# Replacements in a nanobody against a periplasmic heavy metal sensor

The target is a periplasmic heavy metal sensor from Sulfuricurvum.

Target sequence: MKWTAIFITVLCLSGINPASADDDHRFPMDLHDLGLTKQQHRSVEEAMKEYQYSYRRFHHKSEKIQEEINALFLNSPFDSDAFRSKSLERERGSIEIQTRLFERIHAILTPEQKRRFVRHLEEWDSE

Starting nanobody, numbered sequentially along the chain: EVQLVESGGGLVQAGGSLRLSCVASGIKIGGRSMAWYRQPPGNERDWVATIMPFLTLSADSVKGRFTVSRDNAKNTLYLQMNSLEPEDTATYYCWDLSNDIWGQGTLVTVSS

Predicted starting complex, target first:
Amino acid sequence: MKWTAIFITVLCLSGINPASADDDHRFPMDLHDLGLTKQQHRSVEEAMKEYQYSYRRFHHKSEKIQEEINALFLNSPFDSDAFRSKSLERERGSIEIQTRLFERIHAILTPEQKRRFVRHLEEWDSE
Amino acid sequence: EVQLVESGGGLVQAGGSLRLSCVASGIKIGGRSMAWYRQPPGNERDWVATIMPFLTLSADSVKGRFTVSRDNAKNTLYLQMNSLEPEDTATYYCWDLSNDIWGQGTLVTVSS
């Protein structure tokens, strides 16, 4: 559930202003809280740059997929198989980009840092 | 049309603090990856910090001094800058990774 929330949040939210029980006092986890060495920090920075590049390229593709989804909705009859397939294609692309980022972060972190990361996710989600 | 507008720059003494703001319009910033970059006089833009929905990270040169955050209700990205040094003098830009859109920048000058 917590990992699913992370993956879904990156692409699906435009900010809605709910009564803001979550009014932004809960900040994302700062990777610096894991006690990164200078070498680890450089490696994470490179992984972030590649993620940013891939995300930008995916966004352009995602916009084209969204145009196809919109066209399917406007057509009659409604082709639910095509609509589902295009919707899944968009989500798969998002998940793949995020998976590659976490794969690289995982390779950089020590076992203790991985445990701290998971602990932070549990704390972020629970309270 | 997506627009980003930075503010909060100015002249500050070394050791001081500033809070930069980046107000977005045409998008909601919640759930997006966004970043701060800076361009020192006569130099290329340098990465400062990135915020993702679940993670933040900042450049080694500013860690412990700068904090990126956002307020989704105000549709605003922030950069809190503490313990400023003359080397932090630059024009600071916010960047929306998804649309590849930059703000116009806000100048920060740190005097010794």
């Amino acid at each position: 559930m917590k990992w699913t929330a992370i993956f879904i949040t990156v692409l699906c939210l435009s900010g809605i202003n709910p009564a803001s029980a979550d009014d932004d006092h809960r900040f994302p986890m700062d990777l610096h809280d894991l006690g990164l060495t200078k070498q680890q920090h450089r490696s994470v920075e490179e992984a972030m740059k590649e993620y940013q590049y891939s995300y930008r390229r995916f966004h352009h593709k995602s916009e084209k997929i969204q145009e196809e989804i919109n066209a399917l909705f406007l057509n009659s009859p409604f082709d639910s198989d095509a609509f589902r397939s295009k919707s899944l294609e968009r989500e798969r692309g998002s998940i793949e980009i995020q998976t590659r980022l976490f794969e690289r972060i995982h390779a950089i972190l020590t076992p203790e840092q991985k445990r701290r990361f998971v602990r932070h996710l549990e704390e972020w989600d629970s309270e | 049309e997506v627009q980003l507008v930075e503010s909060g720059g100015g002249l500050v003494q070394a050791g001081g603090s500033l809070r930069l703001s980046c107000v977005a319009s045409g998008i909601k910033i919640g759930g997006r990856s966004m970043a701060w970059y800076r361009q020192p006089p006569g130099n290329e833009r340098d990465w400062v910090a990135t915020i993702m929905p679940f993670l933040t990270l900042s450049a080694d040169s500013v860690k412990g001094r700068f904090t990126v955050s956002r307020d989704n209700a105000k549709n605003t990205l922030y950069l809190q800058m503490n313990s400023l040094e003359p080397e932090d003098t630059a024009t600071y830009y916010c960047w929306d990774l998804s649309n590849d859109i930059w703000g116009q920048g806000t100048l920060v000058t740190v005097s010794s």

Every structure here is predicted, and every binding outcome is inferred from those structures rather than measured.

## Trial 1: Leu57Ile and Leu97Phe

Relative to the starting design, Leu57Ile with Leu97Phe makes the nanobody a better predicted binder. In CDR2, Ile57 keeps leucine's contacts with target His32, Val44 and Met48 and adds Leu31. In CDR3, Phe97 reaches beyond target Gln52 to Tyr51 and Tyr55. The broader packing may outweigh a lost salt bridge between binder Asp60 and target Lys38. This variant becomes the running best.

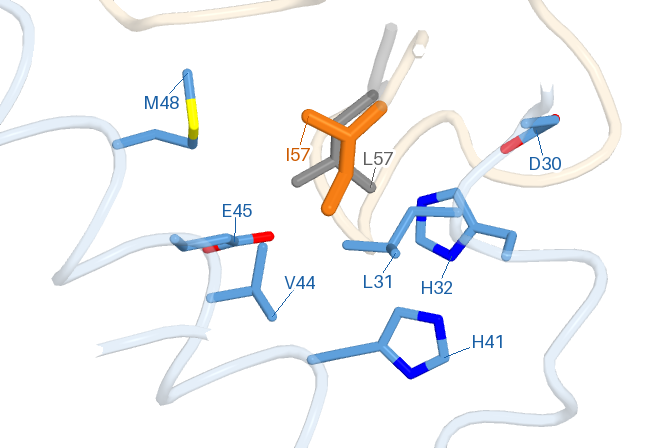
Leu57Ile, with the old side chain gray, the new one orange, and target residues including Leu31, Val44 and Met48 blue. The close-ups each come from a single predicted structure, whose polar contacts are dashed; a bond that most other predictions lack is treated as absent in the text.

## Trial 2: Gly31Ala and Asn99Phe

With Gly31Ala and Asn99Phe, computed affinity declines relative to the running best. Binder position 31 only grazes the target before and after, and position 99 keeps its backbone hydrogen bond to target His59. The contacts do not explain the decline, and neither replacement is kept.

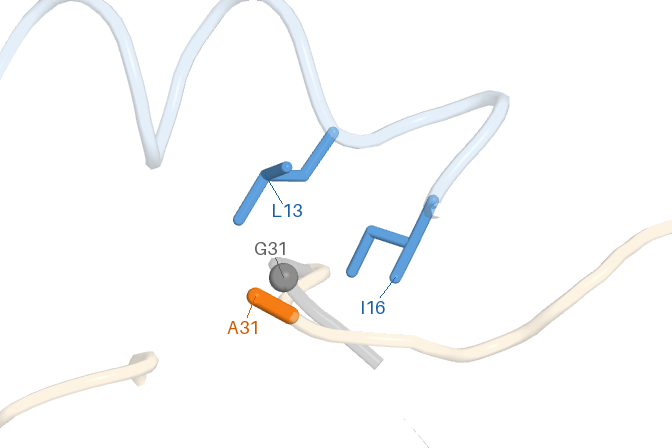
Gly31Ala near target Leu13 and Ile16.

## Trial 3: Pro53Asn, Leu55Phe, Thr56Tyr and Asp100Met

In the variant carrying Pro53Asn, Leu55Phe, Thr56Tyr and Asp100Met, modelled recognition of the target is better. Binder Phe55 adds target Phe102 to leucine's partners, Met29, Leu31 and Phe117. Binder Tyr56 retains the backbone hydrogen bonds to target Met29 and Leu31 and extends its packing from Pro28 to Met29 and Asp30.

Binder Asn53 hydrogen-bonds to target Trp124 but gives up proline's packing there. Binder Met100 trades a salt bridge with target Arg56 for packing against Tyr55 and Phe58, while still touching His59. Fuller coverage of nonpolar surface plausibly helps, although the pose shifts and no single replacement can be credited. All four are carried forward.

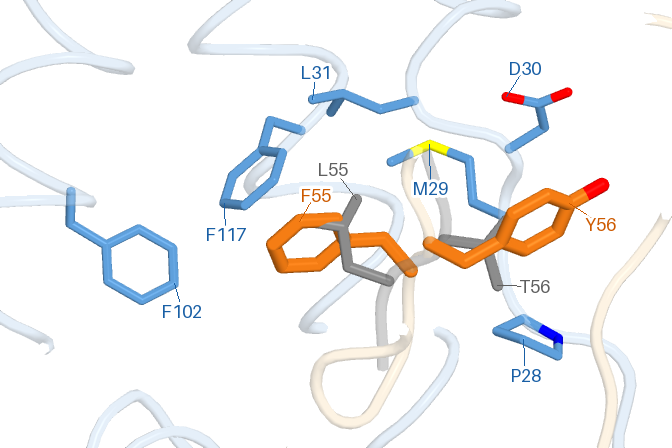
Leu55Phe and Thr56Tyr with target Pro28 to Leu31, Phe102 and Phe117.

## Trial 4: Lys28Thr and Ser58Arg

The predicted effect of Lys28Thr with Ser58Arg is a decrease in binding. Binder position 58 exchanges a backbone hydrogen bond to target His41 for a salt bridge with Asp30, while neither residue at binder position 28 makes lasting contact. Which replacement causes the loss is unresolved, and the pair is dropped.

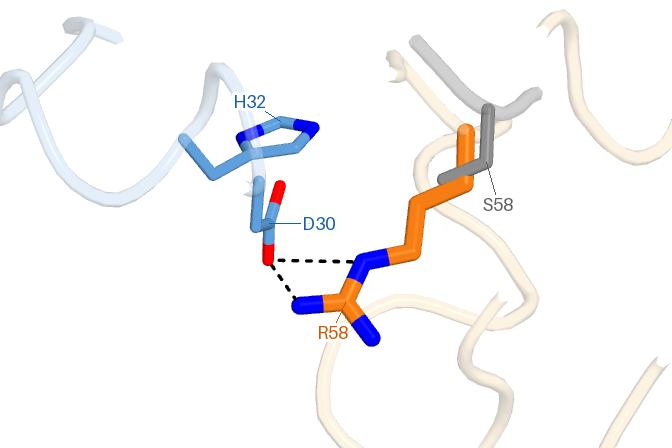
Ser58Arg beside target Asp30 and His32.

## Trial 5: Arg32Asn and Tyr56Ile

Relative to the running best, Arg32Asn with Tyr56Ile makes a far poorer predicted binder. Binder position 32 has no stable contact either way. Binder Ile56 keeps the backbone pairing but no longer packs against target Met29. The pose shifts, and hydrogen bonds to target Trp124 and His25 disappear, suggesting that the tyrosine ring helps seat the nanobody. Both replacements are discarded.

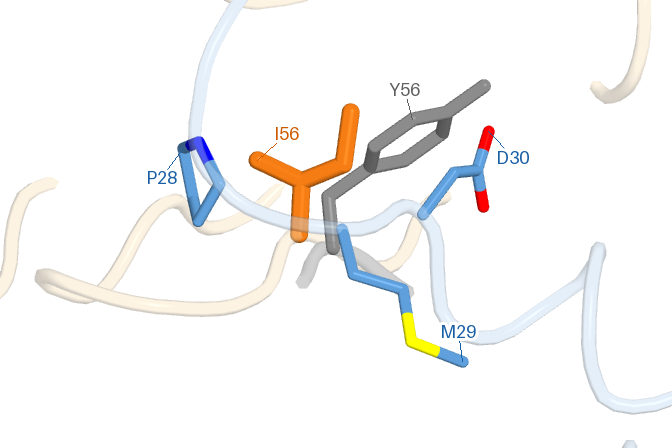
Tyr56Ile beside target Pro28, Met29 and Asp30.

## Trial 6: Phe97Leu and Ser98Leu

With Phe97Leu and Ser98Leu, computed affinity falls below that of the running best. Binder Leu97 loses target Tyr55, while binder Leu98, unlike serine, rests against target Thr9, Leu13 and Tyr55. New aliphatic contacts next door apparently do not compensate for the ring, and the running best stands.

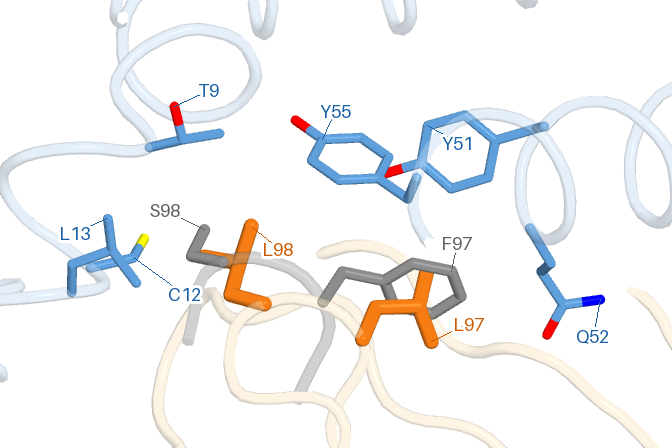
Phe97Leu and Ser98Leu with target Thr9, Leu13, Tyr51, Gln52 and Tyr55.

## Trial 7: Tyr56Lys and Ser58Leu

In the Tyr56Lys and Ser58Leu variant, predicted recognition is far poorer. Both positions keep their backbone hydrogen bonds, but binder Lys56 loses packing against target Pro28 and Met29 and touches Asp30 without forming a salt bridge. The pose moves, and binder Phe54 leaves target His120 and Trp124. A flexible, charged chain seems a poor substitute for a flat ring, and neither replacement is retained.

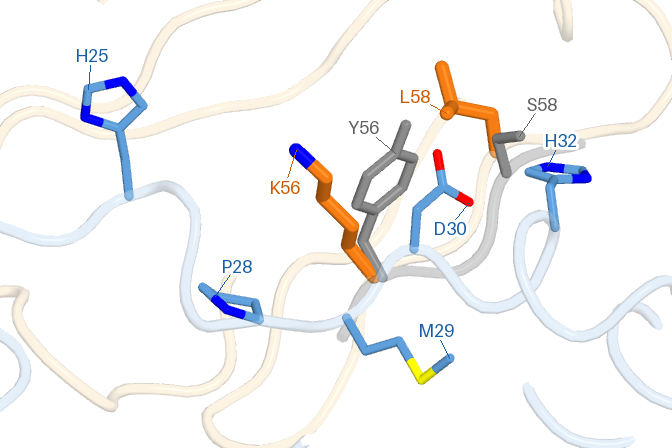
Tyr56Lys and Ser58Leu with target Pro28, Met29, Asp30 and His32.

## Trial 8: Ser33Ile and Phe97Tyr

For Ser33Ile with Phe97Tyr, the modelled change in binding is a decrease. Binder Ile33 packs against target Tyr51 where serine makes a hydrogen bond. Binder Tyr97 gains a hydrogen bond to target Gln52 but loses Tyr51. Either disturbance around that target tyrosine could be responsible, and both replacements are set aside.

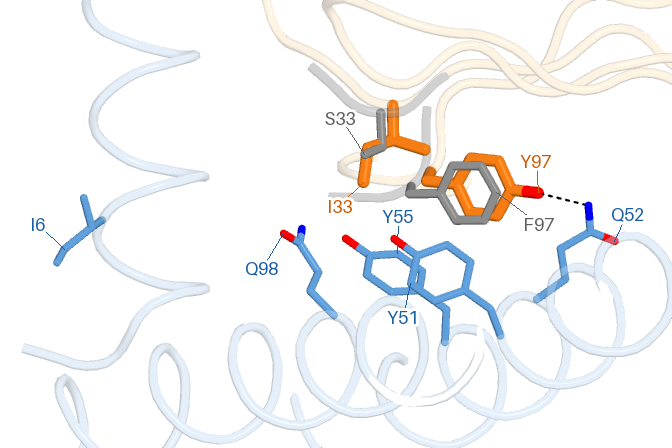
Phe97Tyr and Ser33Ile around target Tyr51, Gln52 and Tyr55.

## Trial 9: Gly31Leu, Phe54Met, Phe97Tyr and Met100Val

Together, Gly31Leu, Phe54Met, Phe97Tyr and Met100Val make a poorer predicted binder than the running best. Binder Phe54 nests among target Ile6, Phe117, His120, Leu121 and Trp124, whereas methionine packs against only the last two. The shorter binder Val100 loses target Phe58. Binder Tyr97 keeps phenylalanine's partners here, and binder Leu31 only brushes the target. Reduced nonpolar packing is a likely cause, and none is kept.

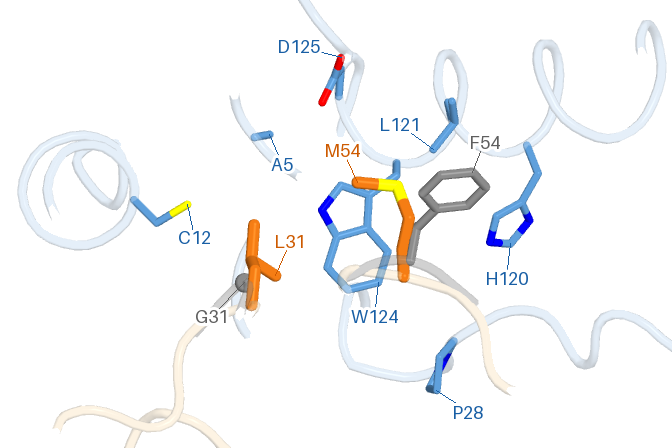
Phe54Met and Gly31Leu with target Cys12, His120, Leu121 and Trp124.

## Trial 10: Phe55Tyr and Phe97Asn

With Phe55Tyr and Phe97Asn, computed affinity declines sharply. No reliable pose emerges, so only the old contacts offer clues. A hydroxyl at binder position 55 would enter nonpolar surroundings, and binder Asn97 would offer target Tyr51 and Tyr55 no ring. The running best is unchanged.

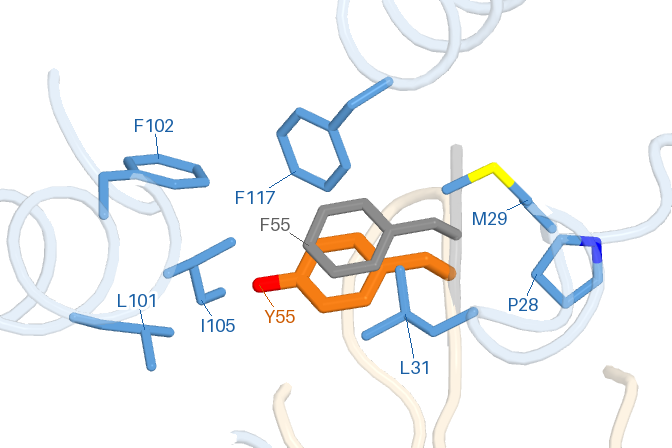
Phe55Tyr with target Met29, Leu31, Phe102 and Phe117.

## Trial 11: Ser33Leu, Met52Gly, Ser98Asp and Met100Asp

In the variant with Ser33Leu, Met52Gly, Ser98Asp and Met100Asp, predicted recognition is much poorer, and the nanobody cannot be placed with confidence. Glycine removes the side chain that meets target Tyr51, Leu101 and Phe102, and leucine cannot make serine's hydrogen bond to Tyr51. The two aspartates would also bring charge near an aromatic surface. Any of these may contribute, and all are dropped.

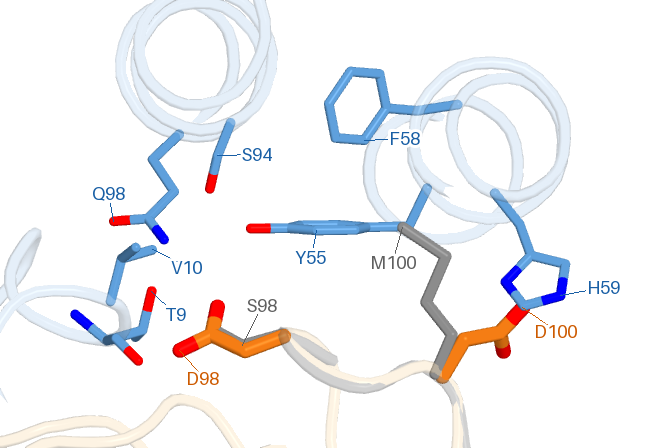
Met100Asp and Ser98Asp, laid onto the earlier design's pose, near target Tyr55, Phe58 and His59.

## Trial 12: Arg32Leu, Phe54Val, Tyr56Ile and Phe97Val

The predicted effect of Arg32Leu, Phe54Val, Tyr56Ile and Phe97Val is a large decrease in binding, with no dependable pose. Binder Arg32 has no steady contact to lose, but three well-packed rings give way to smaller, branched side chains that probably cannot span the same surfaces. The variant is discarded.

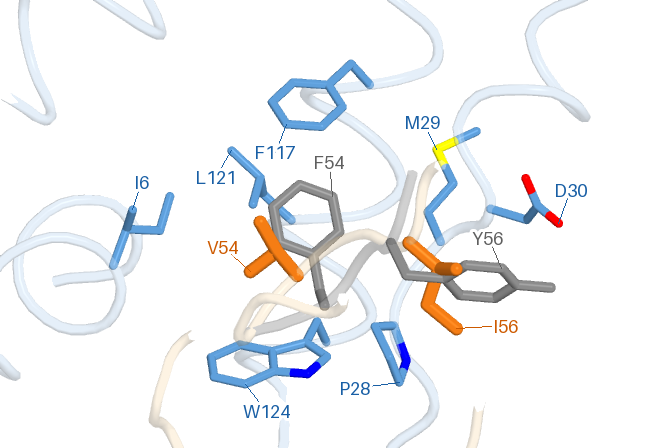
Phe54Val and Tyr56Ile with target Pro28, Met29, Phe117 and Trp124.

## Trial 13: Phe54Ala, Tyr56Ala, Ser58Gln and Phe97Leu

Relative to the running best, Phe54Ala, Tyr56Ala, Ser58Gln and Phe97Leu make a far poorer predicted binder, again without a trustworthy pose. Alanines could in principle still pair with the backbone of target Met29 and Leu31, which suggests that this pairing needs support from side-chain packing. Nothing is carried forward.

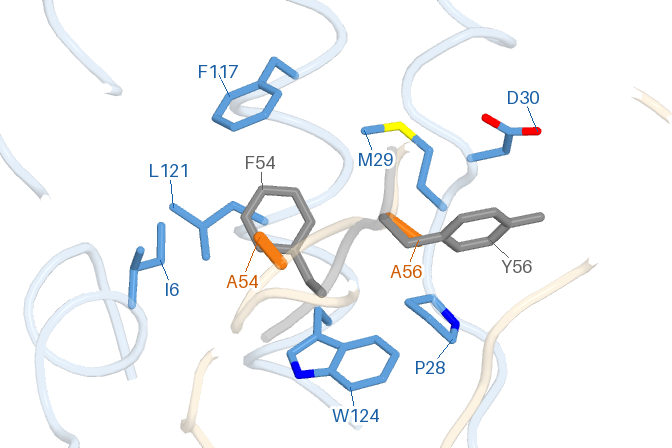
Phe54Ala and Tyr56Ala, laid onto the earlier design's pose, with target Pro28, Met29, Phe117 and Trp124.

## Trial 14: Arg32Ile, Thr50Ile, Phe54Trp and Phe55Tyr

With Arg32Ile, Thr50Ile, Phe54Trp and Phe55Tyr, computed affinity declines. In the binder, Ile32 makes no lasting contact, Ile50 adds target Gln52, Trp54 loses target Ile6, and Tyr55 keeps phenylalanine's partners. Binder Ile51 and Met52 lose target Pro28 and Phe102 respectively, perhaps because the bulkier side chains displace their neighbours. The running best stays.

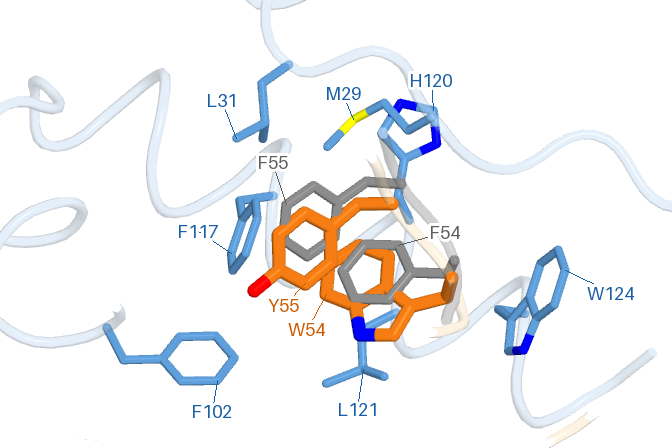
Phe54Trp and Phe55Tyr among target Met29, Phe102, Phe117 and Trp124.

## Trial 15: Met52Trp and Asn53Gly

In the Met52Trp and Asn53Gly variant, modelled recognition is poorer. Binder Trp52 gains target Ile6 and Met48 but loses Phe102, and binder Gly53 forfeits the hydrogen bond to target Trp124. Framework hydrogen bonds to target Asp24 and His25 also vanish. These losses may outweigh the new packing, and neither replacement is kept.

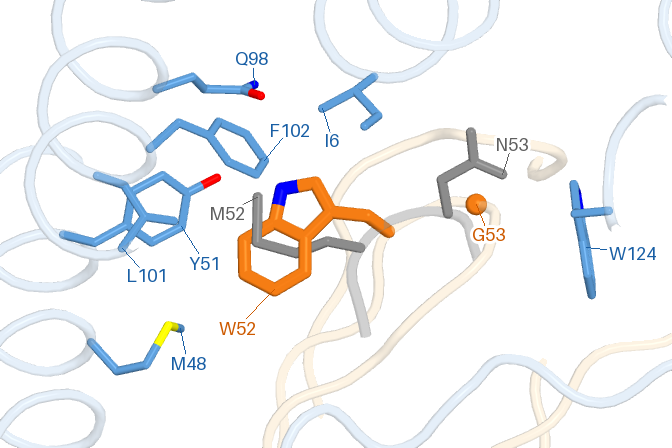
Met52Trp and Asn53Gly with target Ile6, Met48, Phe102 and Trp124.

## Trial 16: Met52Phe and Ser58Arg

For Met52Phe with Ser58Arg, the predicted change in binding is an increase. Binder Phe52 keeps target Tyr51 and Leu101 and exchanges Phe102 for Met48. Binder Arg58 gives up the backbone hydrogen bond to target His41, forms a salt bridge with Asp30 and lies against His32. Since Ser58Arg accompanies a decline in trial 4, the gain may come from the phenylalanine or the combination, though neither replacement is tested alone. Both are kept.

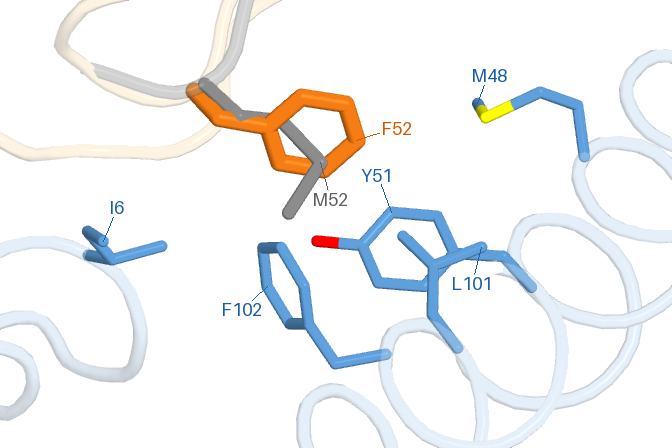
Met52Phe among target Met48, Tyr51, Leu101 and Phe102.

## What the target favors

The best design overall combines the replacements of trials 1, 3 and 16. It is predicted to bind far better than the starting nanobody, with a confidently modelled interface.

Final sequence: EVQLVESGGGLVQAGGSLRLSCVASGIKIGGRSMAWYRQPPGNERDWVATIFNFFYIRADSVKGRFTVSRDNAKNTLYLQMNSLEPEDTATYYCWDFSNMIWGQGTLVTVSS

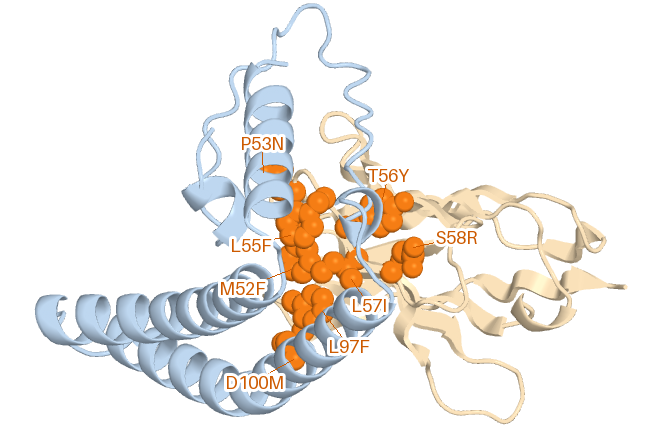
The final complex, with the target pale blue, the binder pale orange, and side chains that differ from the start as orange spheres.

The predictions favor an aromatic-rich CDR2 that pairs, backbone to backbone, with the target loop at Met29 and Leu31. Binder Phe54 and Tyr56 make those hydrogen bonds, and the tyrosine ring covers the loop. Binder Phe52, Phe54, Phe55 and Ile57 meet largely nonpolar residues of the target helices. In CDR3, Phe97 and Met100 supply a ring and a long nonpolar chain around target Tyr55.

Polar contacts surround this core. Binder Ser33, Asn53 and Arg58 engage target Tyr51, Trp124 and Asp30 respectively, and framework residues 69 to 73 follow the target loop from Ala21 to Phe27.

The predictions disfavor variants that remove the rings at binder positions 54, 56 or 97, especially several at once, and the variant that strips position 52 while adding aspartates to CDR3. Variants with tryptophan at 52 or 54, or tyrosine at 55 or 97, also fare worse, so more bulk or an extra hydroxyl is no assured gain. Because every trial combines replacements, these preferences for individual positions remain inferences.